Side-chain swaps in a minibinder against ubiquitin-related modifier 1 homolog

The target was ubiquitin-related modifier 1 homolog, with this sequence: MSIENSEISVTIEFGGGAELLFNKKKRHEVNLPGVNEWTIQKLLFWITDNLLKERQELFIQGDTVRPGILVLINDIDWELLGESDYKIKSGDTILFISTLHGG

The minibinder started from this sequence: HEYTRAERQTIKARFRVRLEKLLARFKAELGLALGNPELAGEYREAIAQTRDLLVAVDDPAKTVHELNARLVRLRIIFYALEAKRLQ

This is the structural model for those sequences.
Amino acid sequence: MSIENSEISVTIEFGGGAELLFNKKKRHEVNLPGVNEWTIQKLLFWITDNLLKERQELFIQGDTVRPGILVLINDIDWELLGESDYKIKSGDTILFISTLHGG
Amino acid sequence: HEYTRAERQTIKARFRVRLEKLLARFKAELGLALGNPELAGEYREAIAQTRDLLVAVDDPAKTVHELNARLVRLRIIFYALEAKRLQ
């Protein structure tokens, strides 16, 4: 069976104050350009290049999220699904929650 | 989304690995908090909850979503306590 690689639709959400890095916009419905596979790691760089409105270090550190940001894939902690290597499917919702800004 | 049996086994194996790591992190942080009895108490409570969750991983009646909700809560607690300690 071949997998469609032309374009995938994802919902990217920010909470816990992370939305402040994105002009307070919490929900982004986007189509990712045609590539062979989109992993969370590739998505992080895409978000940095296309959505992020503040300094990069407030969202990513190296090739992963800044410590204190939780990543949920369809409500499941990404640590249970392969973290940065998770292969994104069309229809996925990826939620980034900052735990250091709500207090 | 429903997970196959193989997916659930993989998820639960990752869950145990991640919980063992989180438990070790809480214990290390407790060592740094011993001069603050209230904070040390909070770390001890988090350690107890993490151990209880480790036991729950092996309970066949527990769903991935139930276990996930408890993990997310403990990870939030970890960062909240770390912020308290560093103040």

All structures and outcomes described here were computed, and none was measured in the laboratory.

The first mutant carried Asn68Ile, in the binder's third helix. Asn68 had hydrogen-bonded to the backbone of target Asp75 and Asp77 and rested against Ile76 between them. For this binder, the swap was predicted to hinder binding, so the starting design remained the incumbent, the best design so far. The mutant could not be placed reliably on the target. Isoleucine's side chain cannot form hydrogen bonds, which probably cost the binder an anchor on this loop.

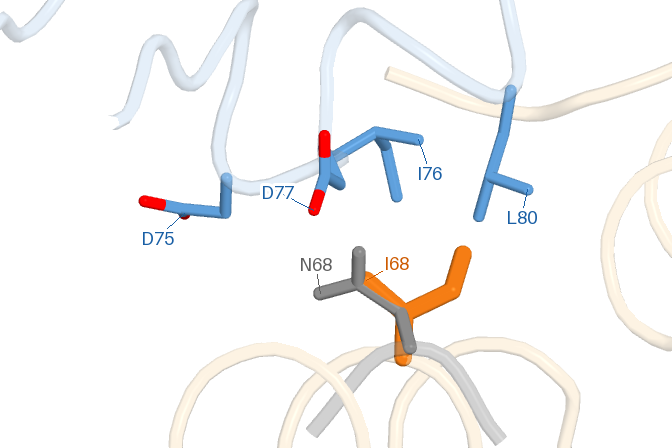
Asn68Ile, with the old side chain in gray, the new one in orange, and target Asp75, Ile76, Asp77 and Leu80 in blue. Dashes in these pictures mark polar contacts in a single prediction; some don't hold up in repeat predictions, and the text doesn't count them.

Val72Glu, a turn along that helix, replaced a valine that only grazed target Leu70, Leu72 and Asp77. The expected result was a loss of binding. No dependable bound structure emerged, but a negative charge would plausibly be unwelcome beside leucines and an aspartate.

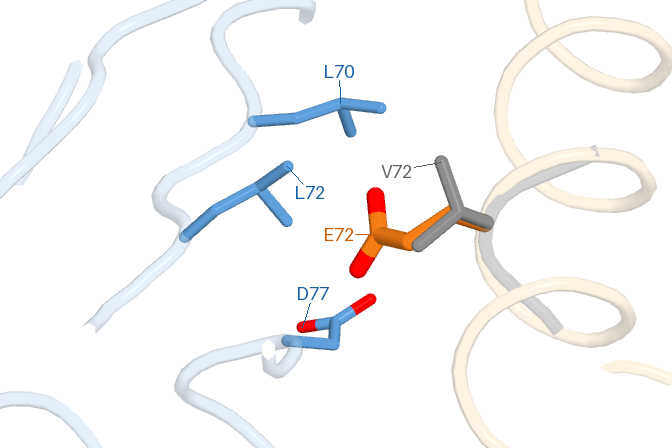
Val72Glu, laid onto the earlier design's pose, with target Leu70, Leu72 and Asp77.

Ile11Glu modified the binder's first helix, where isoleucine had nestled against Leu80 and Leu81 of a target helix. Predicted affinity fell, and the mutant's position on the target was uncertain. Glutamate gives up water reluctantly, so it was probably a poor cover for this hydrophobic patch.

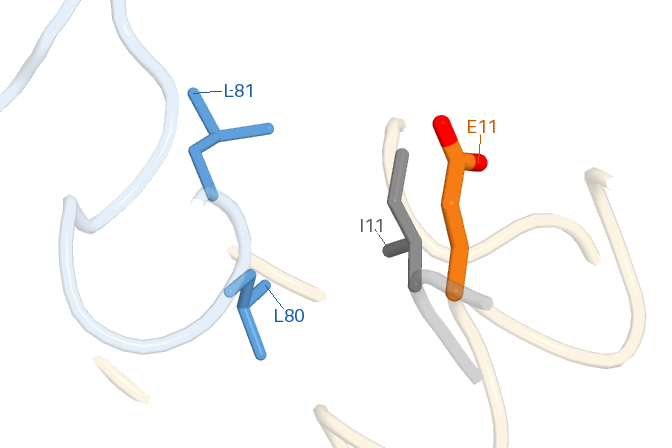
Ile11Glu, laid onto the earlier design's pose, with target Leu80 and Leu81.

Tyr79Ile removed a third-helix ring that had lain across target Gly68, Leu70 and Thr99. According to the structural model, the swap decreased binding. The new contacts could not be established, though a short, branched side chain seemed unlikely to span the same surface.

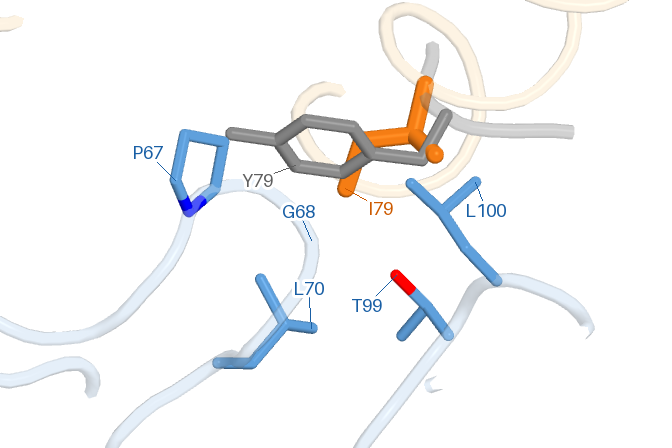
Tyr79Ile beside target Gly68, Leu70 and Thr99.

Phe15Trp enlarged a first-helix side chain that had leaned on target Leu80. The sequence containing it was predicted to bind more loosely. No trustworthy arrangement of the complex was found; the bulkier ring may have crowded the space beside that leucine.

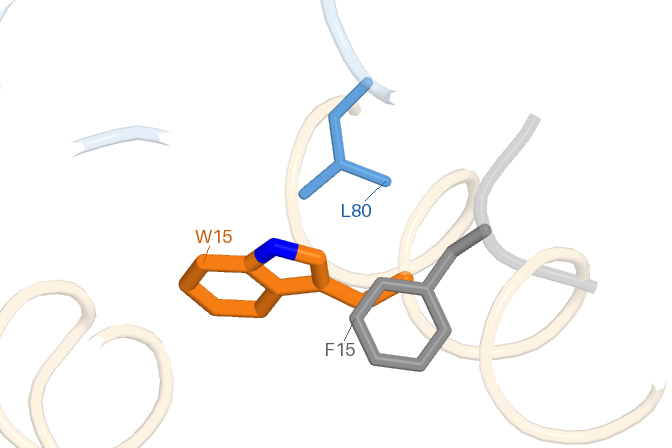
Phe15Trp beside target Leu80.

Arg75Ala shortened a third-helix arginine that had touched target Leu70 and formed salt bridges with Asp77 and Glu79. Set against the incumbent, the mutant was about equal in computed binding, and it was not kept. Alanine retained only the Leu70 contact. Binder Arg18 switched its salt bridge from target Glu83 to Asp77, binder Arg14 lost its hydrogen bond to target Leu81, and binder Ile76 parted from target Leu70. The shift of Arg18 may have partly made up for the missing charge.

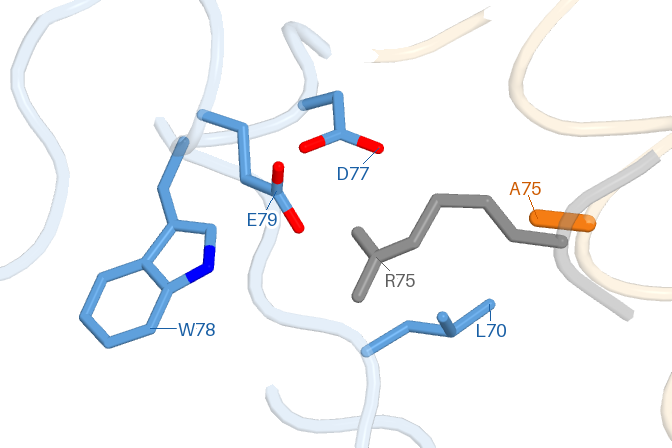
Arg75Ala with target Leu70, Asp77, Trp78 and Glu79.

Asn68Ser again replaced the asparagine that had hydrogen-bonded to the backbone of target Asp75 and Asp77. The swap was predicted to help binding greatly, and this mutant became the incumbent. Serine kept the Asp77 hydrogen bond and the contact with target Ile76. Binder Val64 now met target Ile76 and binder Val72 settled against Asp77, although binder Arg14 lost its hydrogen bond to target Leu81. A smaller polar group probably let the helix sit closer to the loop while staying anchored, a fit apparently worth more than the hydrogen bonds given up.

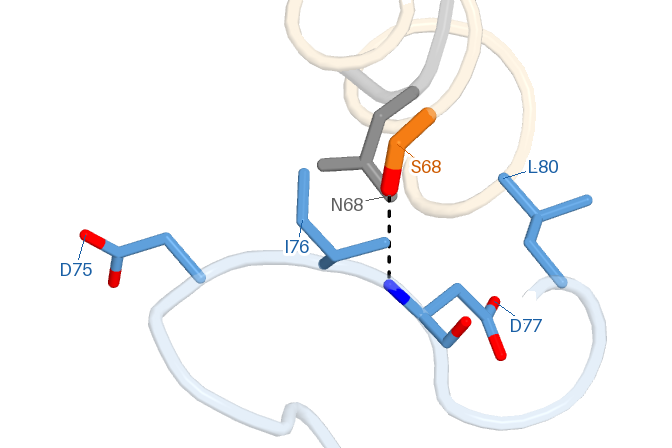
Asn68Ser with target Asp75, Ile76, Asp77 and Leu80.

Ala83Glu, late in the third helix, replaced an alanine that had touched target His101. The expected result was essentially no change in binding, and the incumbent stayed. Glutamate merely brushed target Leu100 and Gly102, and presumably kept its charge in water.

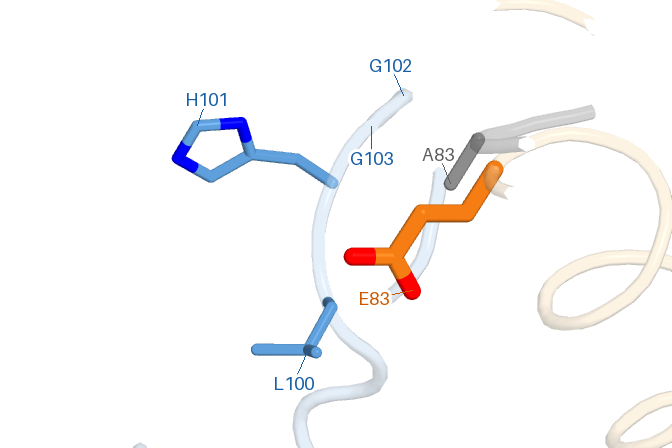
Ala83Glu near target Leu100, His101, Gly102 and Gly103.

His65Phe altered the third helix where histidine had rested against target Ile76. Modelled affinity fell. Phenylalanine touched the same residue, so the contacts did not explain the loss. Histidine's polarity may have suited this loop, where target Asn74 and Asp75 also lay.

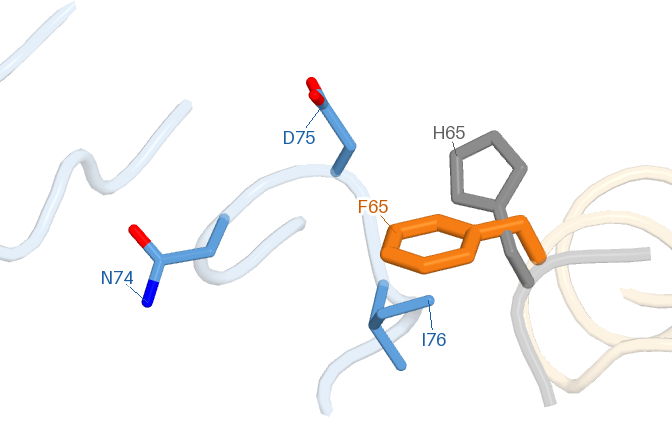
His65Phe beside target Asn74, Asp75 and Ile76.

Ala83Arg put a long, positive side chain in place of the alanine next to target His101. In the model, binding was largely unaffected, and the swap was dropped. Arginine hydrogen-bonded to the backbone of target Thr99 and lay against Leu100. The cost of immobilizing so flexible a side chain may have cancelled what those contacts offered.

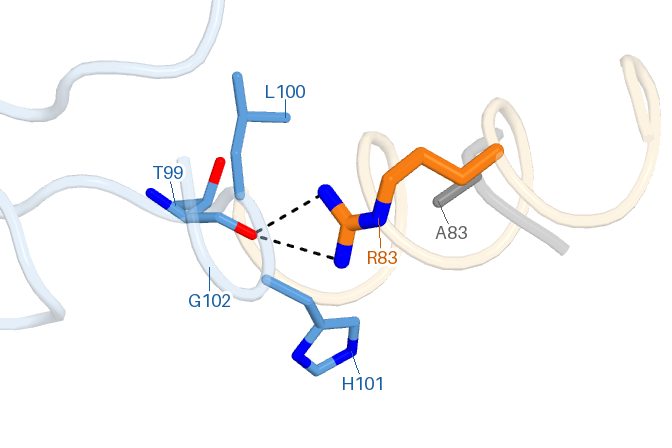
Ala83Arg near target Thr99, Leu100, His101 and Gly102.

Leu86Ser changed a residue near the binder's C-terminus that had made no lasting contact with the target. The sequence was predicted to bind about as tightly as before, so the incumbent stood. Serine did not engage the target either, which suggested that the position lay outside the working interface.

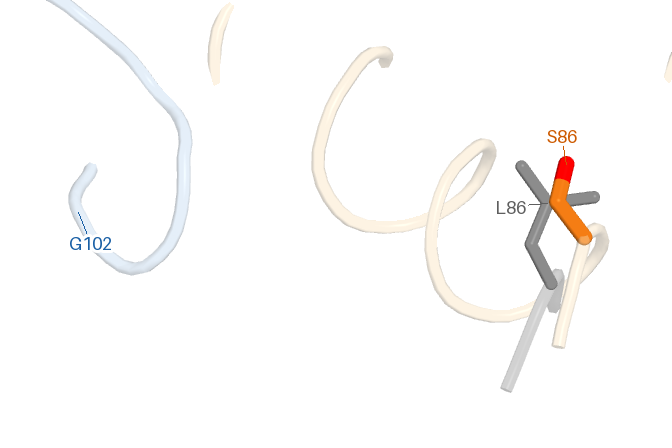
Leu86Ser with target Gly102.

Leu54Gln lay in the binder's second helix, where leucine had no regular partner on the target. Compared with the incumbent, the mutant showed superior predicted binding and took its place, carrying Asn68Ser along. Glutamine also stayed clear of the target, so the contacts offered no explanation. An indirect effect on the binder's own fold was one possibility.

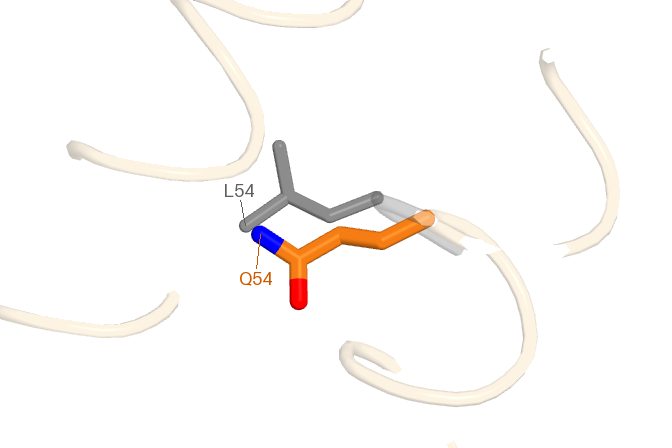
Leu54Gln, with no target residue close enough to be drawn.

Tyr79Ser traded the ring covering target Gly68, Leu70 and Thr99 for a small polar group. The swap was predicted to hinder binding severely. Serine hydrogen-bonded to Thr99, including its backbone, but no longer reached Gly68 or Leu70. Hydrogen bonds at a surface must compete with water, and these probably could not repay the loss of broad packing.

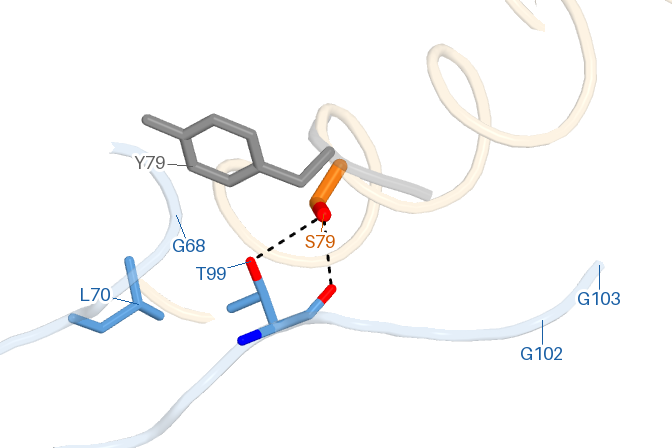
Tyr79Ser with target Gly68, Leu70 and Thr99.

Tyr79Gln put a longer polar side chain in place of that same tyrosine. The expected result was a large loss of binding. Glutamine touched only target Thr99. Together with the isoleucine and serine mutants, this suggested that the site depended on the breadth of an aromatic ring.

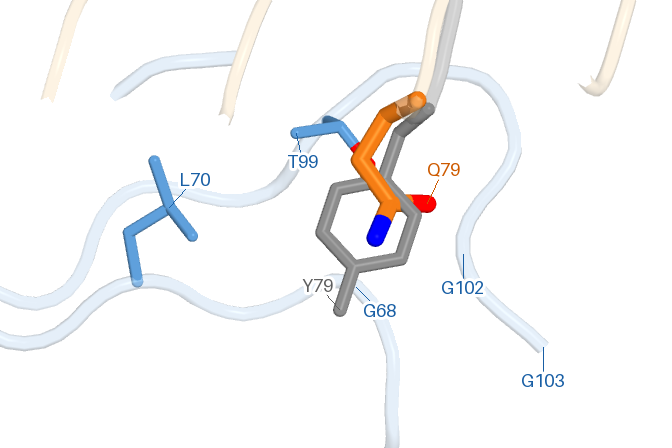
Tyr79Gln with target Gly68, Leu70 and Thr99.

Arg75Met modified the binder by removing the charge that had paired with target Asp77 and Glu79, while keeping a long side chain near Leu70. Predicted affinity fell sharply. Methionine contacted Leu70 alone. Binder Arg18 moved its salt bridge from target Glu83 to Glu79, and binder Ile11 and Arg14 lost their packing against target Leu80 and Leu81, respectively. Charge loss alone was an incomplete explanation, since alanine had been tolerated in the starting design. Perhaps the newer fit relied more on Arg75, or it mattered that Arg18 did not take over Asp77 this time.

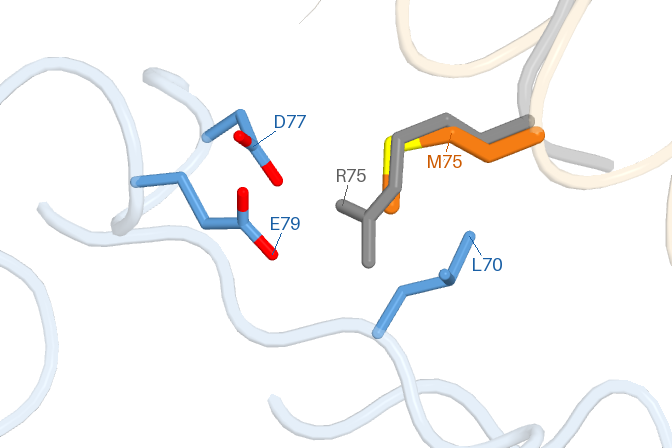
Arg75Met with target Leu70, Asp77 and Glu79.

Val72Tyr introduced a large ring where the incumbent's valine sat against target Asp77. According to the model, the swap greatly decreased binding. Tyrosine reached target Leu70, Leu72 and Ile97 but left Asp77, while binder Arg18 gained a salt bridge with target Glu79. Despite the added contacts, the ring may have wedged the helix away from the target's loop.

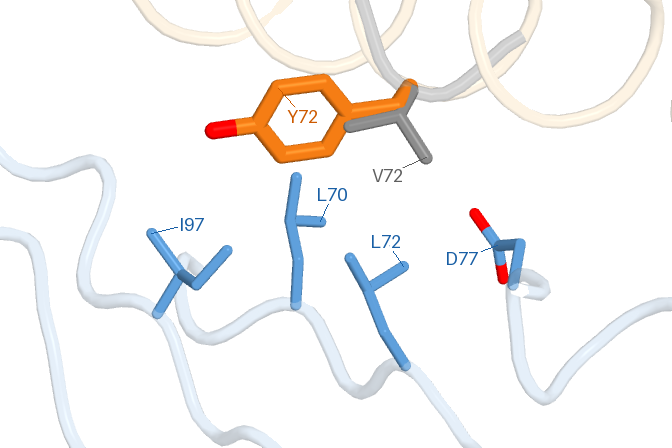
Val72Tyr among target Leu70, Leu72, Asp77 and Ile97.

Phe15Leu trimmed the first-helix residue that had leaned on target Leu80. This sequence was predicted to bind more tightly and became the incumbent, retaining Asn68Ser and Leu54Gln. Leucine kept the Leu80 contact, and binder Tyr3 now reached target Ile76. Since tryptophan had done worse here, a compact hydrophobic side chain probably allowed the surfaces to close more snugly.

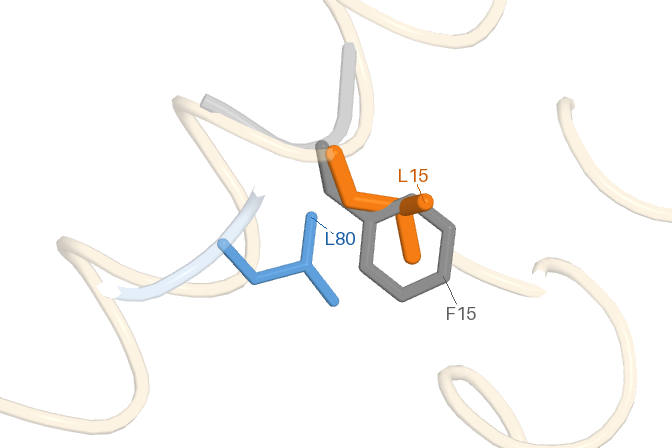
Phe15Leu beside target Leu80.

Arg14Gly removed a first-helix side chain that had lain along target Leu80 and Leu81 and hydrogen-bonded to the Leu80 backbone. Against the incumbent, the mutant's computed binding was far inferior. Glycine scarcely reached Leu80. Arginine had likely contributed through both its hydrocarbon stem and its polar tip, and glycine may also have loosened the helix.

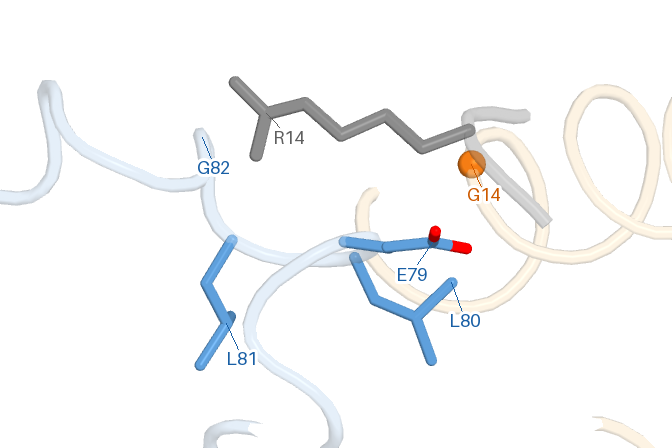
Arg14Gly with target Glu79, Leu80, Leu81 and Gly82.

Tyr3Phe took the hydroxyl off a binder loop residue that had touched target Ile76 and Leu81. The swap was predicted to be roughly neutral and was not kept. Phenylalanine stayed against Ile76 but lost Leu81, suggesting that neither the hydroxyl nor that contact mattered much.

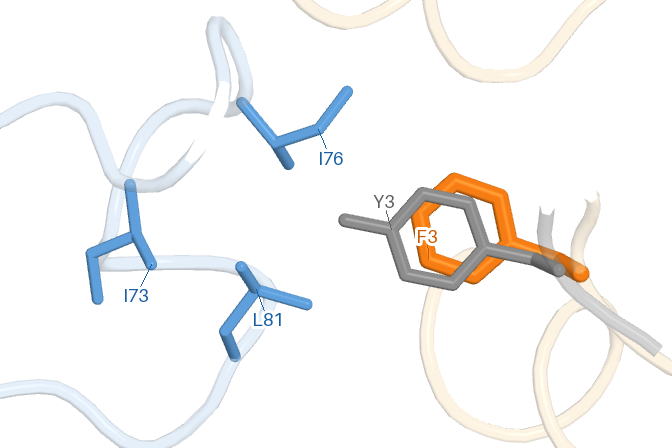
Tyr3Phe near target Ile73, Ile76 and Leu81.

The best design in the series therefore combined Phe15Leu, Leu54Gln and Asn68Ser. It ranked far above the start in predicted binding, and its interface was modelled with confidence.

Its sequence was: HEYTRAERQTIKARLRVRLEKLLARFKAELGLALGNPELAGEYREAIAQTRDLQVAVDDPAKTVHELSARLVRLRIIFYALEAKRLQ

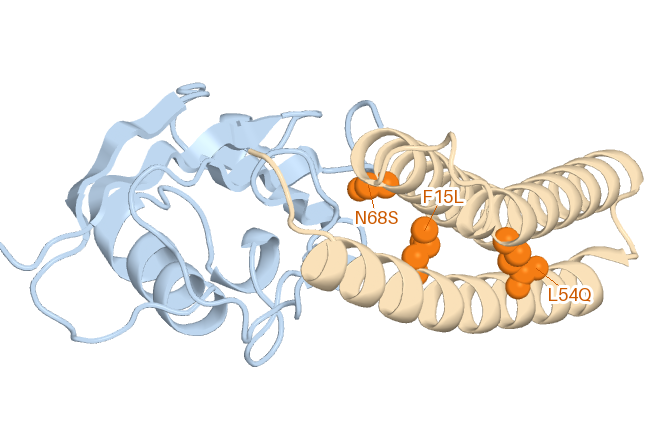
The whole final complex, with the target in pale blue, the binder in pale orange, and side chains that differ from the start as orange spheres.

Overall, the predictions favored a binder that covered target Leu80 and Leu81 with its first helix, using a hydrophobic side chain at position 11, arginine at 14 and a compact leucine at 15. Along the third helix, they favored a small hydrogen-bonding serine at 68, histidine at 65 and valine at 72 against the target's Ile76 and Asp77 loop, and a broad tyrosine ring at 79 over target Gly68, Leu70 and Thr99. Binder Arg75 and Arg18 answered the target's acidic Asp77, Glu79 and Glu83, although Arg18 was never swapped and the cost of losing Arg75 varied with the replacement or the surrounding design.

The predictions disfavored negative charge at binder positions 11 and 72, extra bulk at 15 and 72, glycine at 14, loss of the ring at 79, and the hydrophobic replacements phenylalanine at 65, isoleucine at 68 and methionine at 75. Positions 3, 83 and 86 were indifferent to the swaps tried, while glutamine was preferred at 54 for no reason visible at the interface. Against this target, the predictions generally favored a close fit over added contacts.